Researcher: How does this 79-residue minibinder sit on its target, a DUF1735 domain-containing protein from Sphingobacterium?

Target: MKRLLFAALLGTATLVSFSSCTKEYITQEAINPGQSFIYTVKPNEWGSDDNKRIIHKVNLPELTKYYVDQGNVSVHMSLNKEASYKILPASFAFNDGRETNPVSFHVDYKVGEVSIIGEDPTNDFTVNPPTQDIIVKIIISETDYVE

Starting design: SMRKEIRQTLKQIRSALLQAIHANQKIVASLLRQLNAAKSSGDEEGAREAQDMIDAVDAEIDIQVAALKTVVRLIKELQ

The two are predicted to dock like this:
């Protein structure tokens, strides 16, 4: 009689122990903060695209197929040493050392790569590289699945 | 209750799937760095091998994501 009761109690205690470990583990692994990447892009790191637009390509191995397919990618630019950021796509009063023109910046991204493109939205003039460093902040994050 | 116990078990499975996906995507990120290094050095064989491994791990992640979507749906149905 007592042996049967002890066996049942030991079996129950073992089961509870596994549940407790699993609970703590699940809570910790359910948290996945976004990833933030900050780059300083020097004036000479902008290339020409089609002789009218400027482009800068960022290699970002953390931008895996999982994040491209299932996640959110956002890109932010600062022309004032991080005093403020604009979320792309955005337009800037852009100074190239000779004059200030409106330049639109937008983003293309694919697995492993983020391309930042500056263009004249009216297609009237060639965009020249900036005269100052531009700070780029890239955020990648997961999203919840919704049906 | 039975319903509460099933829902809690599904939450445990969801967490395990997410952990596996996170581990696998870190492996893919490492393989993407390997691929970039092979391309930069002109190592065509190394690039092909890295790409083959990326494709294999991405296929595993696709299975894990499909399972995760099912688990999330079942959790919502039991709320």
């Amino acid at each position: 009689m007592k042996r049967l009761l002890f066996a049942a109690l030991l079996g129950t205690a073992t089961l509870v122990s596994f549940s407790s470990c699993t609970k703590e583990y699940i809570t910790q692994e359910a948290i996945n903060p976004g990833q933030s990447f900050i780059y300083t892009v020097k004036p000479n790191e902008w290339g020409s695209d089609d002789n009218k637009r400027i482009i800068h390509k960022v290699n970002l191995p953390e931008l895996t197929k999982y994040y491209v397919d299932q996640g959110n990618v956002s890109v932010h630019m600062s022309l004032n040493k991080e005093a403020s950021y604009k979320i792309l796509p955005a337009s800037f009063a852009f100074n190239d050392g000779r004059e200030t023109n409106p330049v639109s910046f937008h983003v293309d991204y694919k697995v492993g790569e983020v391309s930042i493109i500056g263009e004249d939205p009216t297609n009237d003039f060639t965009v020249n590289p900036p005269t100052q460093d531009i700070i780029v902040k890239i955020i990648i994050s997961e999203t919840d699945y919704v049906e | 209750s039975m319903r509460k116990e099933i829902r809690q078990t599904l939450k445990q499975i969801r967490s395990a799937l997410l952990q596996a996906i996170h581990a696998n995507q870190k492996i893919v990120a490492s393989l993407l760095r390997q691929l970039n290094a092979a391309k930069s050095s002109g190592d065509e064989e190394g690039a092909r091998e890295a790409q083959d491994m990326i494709d294999a791990v991405d296929a595993e992640i696709d299975i894990q994501v499909a399972a995760l979507k099912t688990v999330v749906r079942l959790i919502k149905e039991l709320q």

Modeller: Both of its helices face the target. Binder Ile21, Gln25, Ile61 and Val65 gather around target Tyr66, while binder Leu32 rests on target Pro61, Thr64 and Val111. Binder His22 hydrogen-bonds to target Asn32 and Glu142, and binder Arg33, Asp62 and Arg73 form salt bridges with target Glu62, Lys65 and Glu147, respectively. All structures and outcomes here are model predictions, and experiments might disagree.

Researcher: With that design as the template, what does p.His22Arg/p.Leu32Arg/p.Glu44Lys do?

Modeller: It ranks lower. Binder Arg22 pairs with target Glu142 and hydrogen-bonds to target Ala30's backbone. Binder Arg32 keeps target Pro61 but loses Thr64 and Val111, while position 44 stays outside the interface. Putting a charge on that largely nonpolar patch may be the cost.

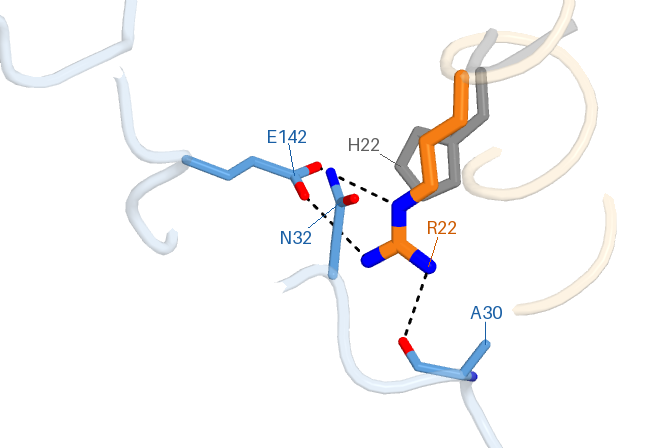
The p.His22Arg site, with the old side chain overlaid in gray, the new one in orange, and target Ala30, Asn32 and Glu142 in blue. Here and below, any dashes link polar atoms that lie close in one sampled model; the text counts only contacts that most of the models share.

Researcher: And p.Gln8Glu/p.Gln12Met/p.Lys69Asn?

Modeller: Computed binding goes down. Binder positions 8 and 12 make no lasting contact, and Asn69 lies against target Tyr145 as lysine does. The shifted binder even gains a salt bridge from its Arg14 to target Asp144, so the contacts leave the decline unexplained.

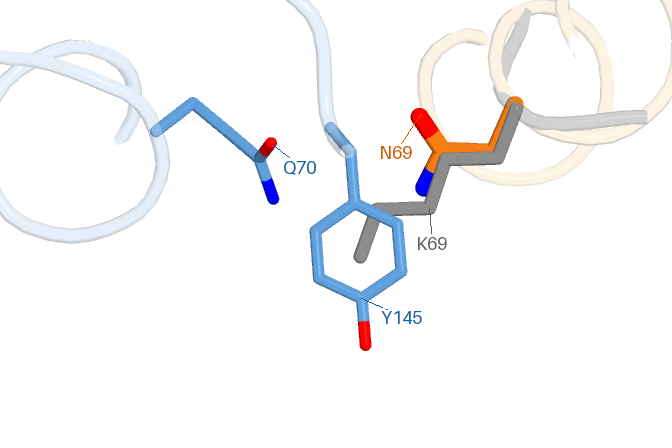
The p.Lys69Asn site with target Gln70 and Tyr145.

Researcher: What about p.Gln19Ser/p.His22Arg/p.Val65Ala?

Modeller: This candidate comes out behind in the prediction. Binder Arg22 again pairs with target Glu142, but binder Ser19 loses glutamine's contact with target Tyr25. Binder Ala65 gives up target Tyr66 and only grazes Gln70. The lost packing may outweigh the new charge pair.

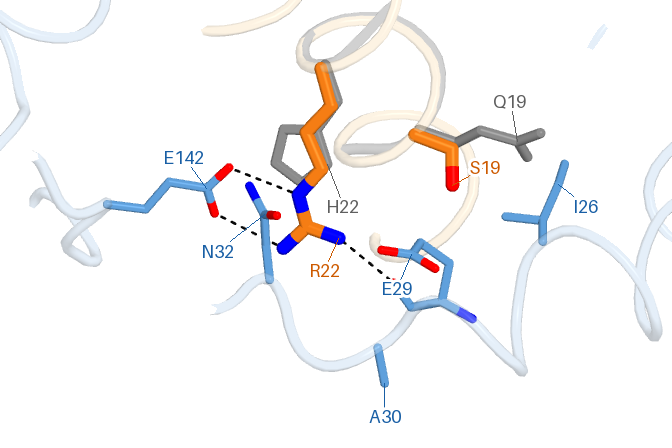
The p.Gln19Ser/p.His22Arg sites with target Ile26, Glu29, Ala30, Asn32 and Glu142.

Researcher: How does p.Lys26Pro fare?

Modeller: It is predicted to improve binding greatly, and becomes the template. Neither side chain at this first-helix position holds a contact, but the binder resettles: its Gln25 gains a hydrogen bond to target Thr64, and its Ala29 meets target Pro61. Proline tends to bend or break helices, and here a bend may improve the fit.

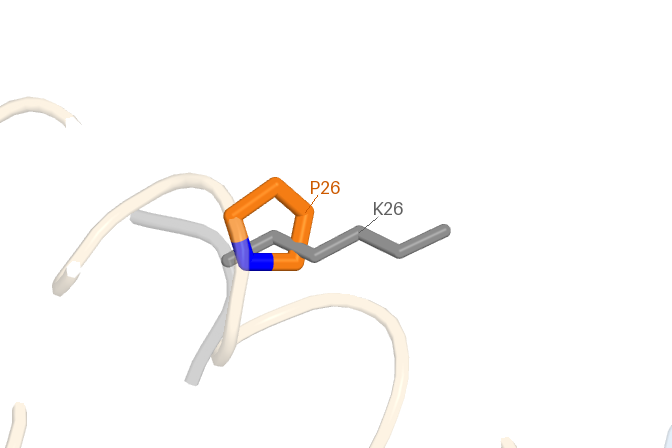
The p.Lys26Pro site, with no target residue near enough to draw.

Researcher: What happens with p.Lys39Glu?

Modeller: Computed binding is essentially unchanged, so the template stays. The charge reverses at a first-helix position that engages the target in neither form.

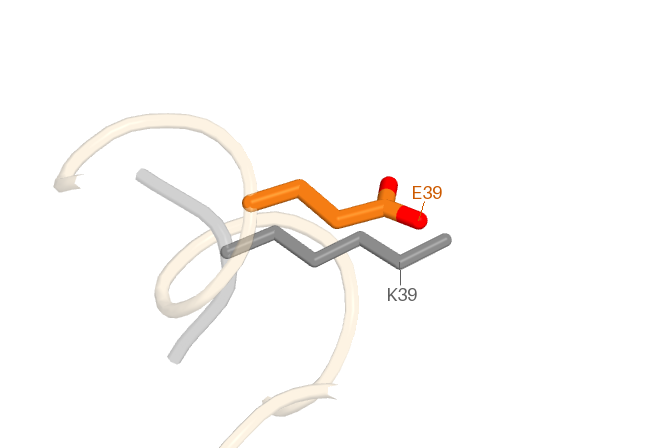
A close view of p.Lys39Glu, with no target residue in range.

Researcher: And p.Ala23Thr/p.Ala29Thr/p.Val65Trp?

Modeller: That ranks lower. Binder Thr23 brushes target Thr14, and binder Thr29 adds a hydrogen bond to target Pro61's backbone. Binder Trp65 keeps target Tyr66 while adding Gln70 and Tyr145. These gains don't explain the result, though the extra bulk could disturb how the helices sit.

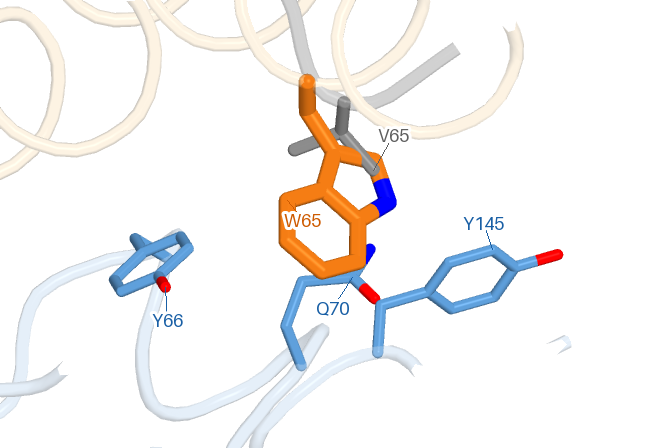
The p.Val65Trp site with target Tyr66, Gln70 and Tyr145.

Researcher: What does p.Ile21Ser/p.Lys69Met/p.Lys76Ala do?

Modeller: Computed binding goes down sharply. In the template, binder Ile21 touches target Tyr66, binder Lys69 lies on target Tyr145, and binder Lys76 hydrogen-bonds to target Val146's backbone. The candidate cannot be placed reliably, so its contacts are unknown. Small, polar serine beside the Tyr66 ring is one suspect.

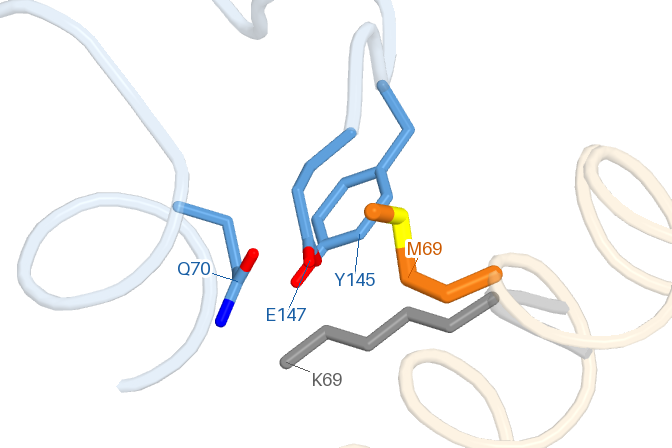
The p.Lys69Met replacement laid onto the template's pose, with target Gln70, Tyr145 and Glu147.

Researcher: How about p.Ile61Trp?

Modeller: It is predicted to impair binding severely. Binder Ile61, on the second helix, nestles against target Tyr66, whereas tryptophan yields no trustworthy arrangement of the complex. Its large ring system probably does not fit there.

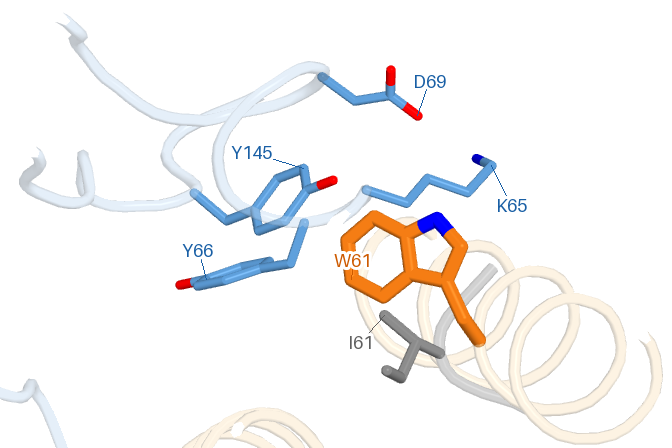
The p.Ile61Trp site with target Lys65, Tyr66, Asp69 and Tyr145.

Researcher: And p.Gln19Ser/p.Lys69Tyr/p.Lys76Leu?

Modeller: The prediction puts it behind the template. Binder Tyr69 keeps target Tyr145 and adds a hydrogen bond to target Gln70, while binder Ser19 skims target Val16. Binder Leu76 cannot reproduce lysine's hydrogen bond to target Val146, which may contribute, although no replacement is isolated.

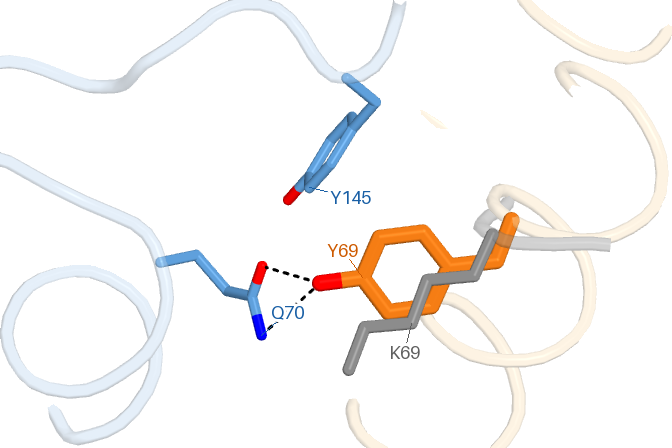
The p.Lys69Tyr site with target Gln70 and Tyr145.

Researcher: What does p.Gln8Glu do alone?

Modeller: It ranks about level and is not kept. Binder position 8 stays off the target, and a shift that brings binder Leu68 against target Tyr145 yields no evident benefit.

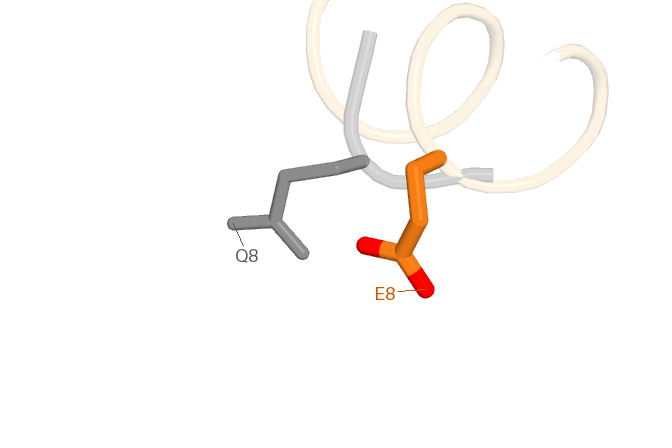
The p.Gln8Glu site, with no target residue near enough to draw.

Researcher: What about p.Ile21Val?

Modeller: Predicted binding holds steady, and the template stands. Binder Val21 still meets target Tyr66, though binder Gln25 slips off target Tyr67. A smaller branched, nonpolar side chain apparently serves equally well against the ring.

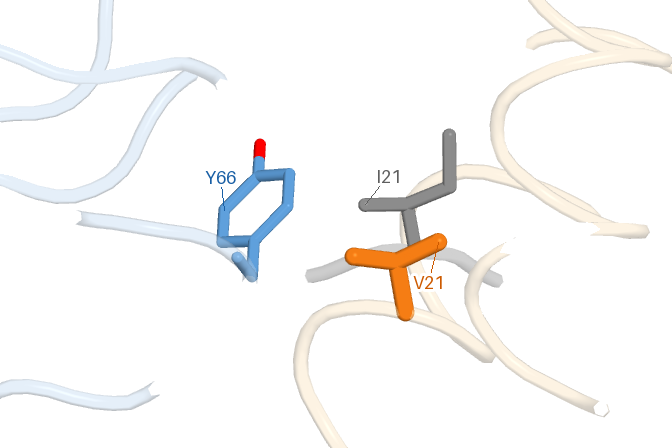
The p.Ile21Val site with target Tyr66.

Researcher: How does p.His22Arg/p.Lys39Glu/p.Lys76Arg fare?

Modeller: It ranks higher, and all three replacements enter the template. Binder Arg22 stays against target Asn32 and turns histidine's hydrogen bond with target Glu142 into a salt bridge. Binder Glu39 remains free, binder Arg76 trades the bond to target Val146 for a glancing touch on Glu147, and binder Ile61 eases away from target Tyr66. The salt bridge plausibly helps, provided other replacements mask it in the earlier Arg22 candidates.

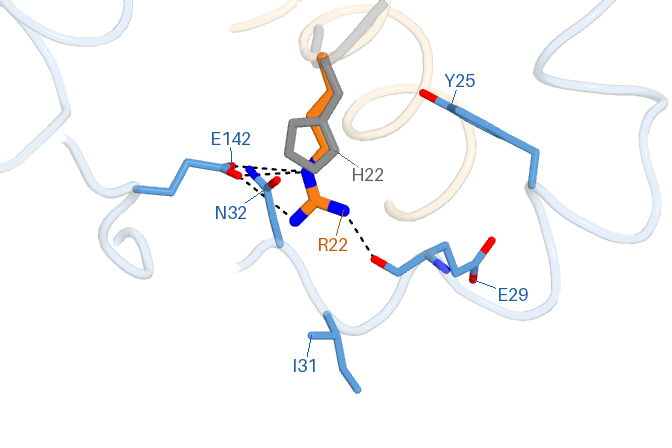
The p.His22Arg site with target Tyr25, Glu29, Ile31, Asn32 and Glu142.

Researcher: And p.Glu44Lys alone?

Modeller: It comes out even in the prediction and is left behind. Neither charge at this second-helix position engages the target, although binder Ile61 settles back onto target Tyr66.

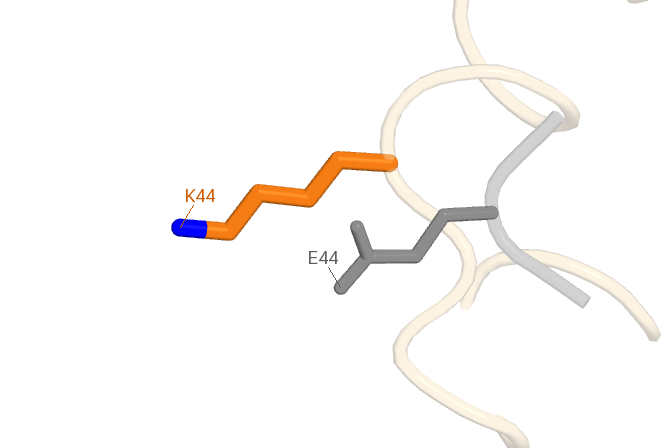
A close view of p.Glu44Lys, with no target residue in range.

Researcher: What happens with p.Ala50Pro/p.Glu60Gln/p.Val65Ala?

Modeller: Computed binding goes down. Binder Ala65 again loses target Tyr66, suggesting that alanine is too short. Binder positions 50 and 60 have no stable contacts before or after, but proline could also distort the second helix.

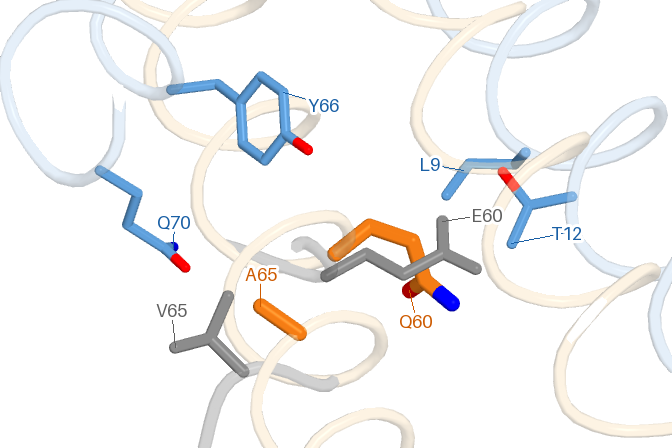
The p.Glu60Gln/p.Val65Ala sites with target Leu9, Thr12, Tyr66 and Gln70.

Researcher: How about p.Thr9Ile/p.Met53Gln/p.Val57Thr?

Modeller: It ranks alongside the template, which stays. None of these binder positions holds onto the target in either form. Elsewhere, binder Ile61 regains target Tyr66, while binder Asp62 nears the similarly negative target Asp69.

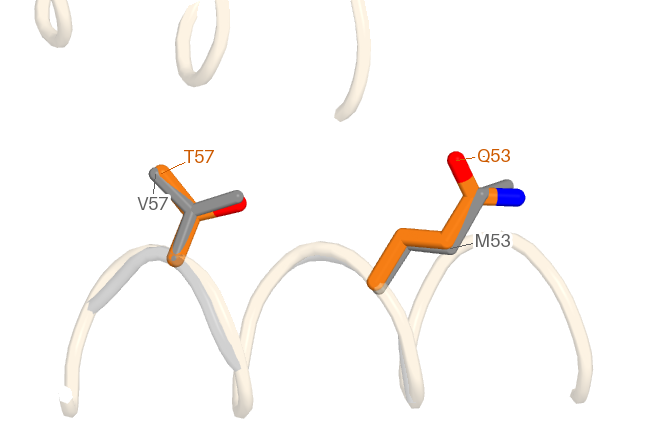
The p.Met53Gln/p.Val57Thr sites, with no target residue near enough to draw.

Researcher: And p.Glu60Phe/p.Ile61Met/p.Arg76Phe?

Modeller: This candidate comes out far behind in the prediction. Binder Phe60 finds a new contact with target Leu10, but binder Met61 and Phe76 lose their predecessors' faint contacts with target Tyr66 and Glu147. Such small losses hardly explain the drop, though longer, unbranched methionine may fit poorly.

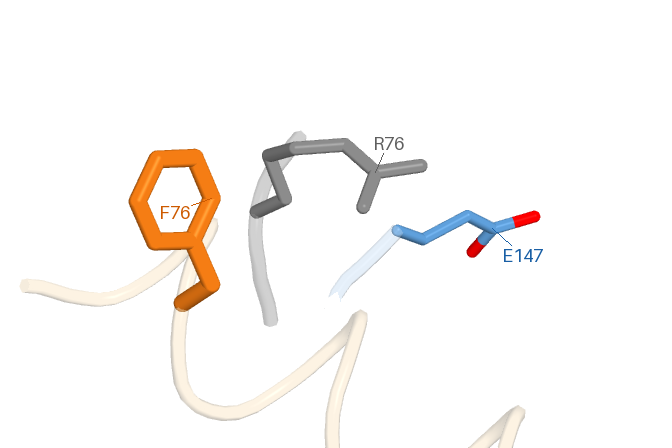
The p.Arg76Phe site with target Glu147.

Researcher: What does p.Arg14Lys/p.Met53Gln/p.Ile61Thr do?

Modeller: It is predicted to improve binding, and becomes the template. Binder Lys14 forms a salt bridge with target Asp144 that the previous template lacks. Binder Thr61 sits against target Tyr66 where isoleucine only brushes it, and binder Gln53 stays clear. The charge pair and threonine's compact shape may both help, but their effects are not separated.

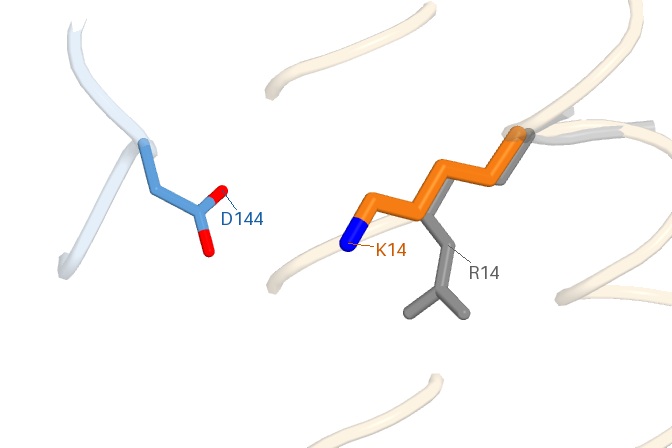
The p.Arg14Lys site with target Asp144.

Researcher: Which design ranks highest overall?

Modeller: That one, carrying p.Arg14Lys/p.His22Arg/p.Lys26Pro/p.Lys39Glu/p.Met53Gln/p.Ile61Thr/p.Lys76Arg. It ranks far above the start, and its interface is predicted with confidence.

Final design: SMRKEIRQTLKQIKSALLQAIRANQPIVASLLRQLNAAESSGDEEGAREAQDQIDAVDAETDIQVAALKTVVRLIRELQ

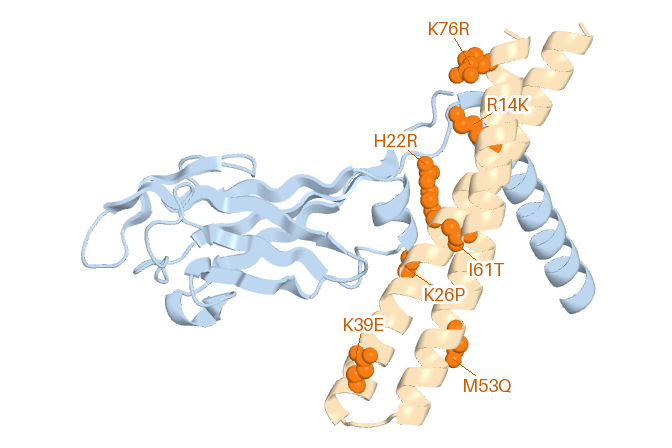
The whole final complex, with the target pale blue, the binder pale orange, and side chains that differ from the start as orange spheres.

Researcher: What does this target want from a binder?

Modeller: The predictions favor a close fit around target Tyr66, from binder Gln25 and compact, branched side chains: isoleucine or valine at 21, threonine or isoleucine at 61, and valine at 65. They also favor binder Pro26, the only replacement shown to help alone, probably by reseating the first helix. Nearby, nonpolar binder Ala29 and Leu32 cover target Pro61.

Around this core, the favored design pairs binder Lys14, Arg22, Arg33 and Asp62 with the opposite charges of target Asp144, Glu142, Glu62 and Lys65, and lays binder Leu68 and Lys69 against target Tyr145.

The clearest thing to avoid is tryptophan at binder position 61. Less certainly, because the evidence comes from combined replacements, the predictions disfavor binder Ser21, Arg32, Met61, alanine or tryptophan at 65, and replacing Lys69. Changing charge away from the interface, at binder positions 8, 39 or 44, makes little computed difference.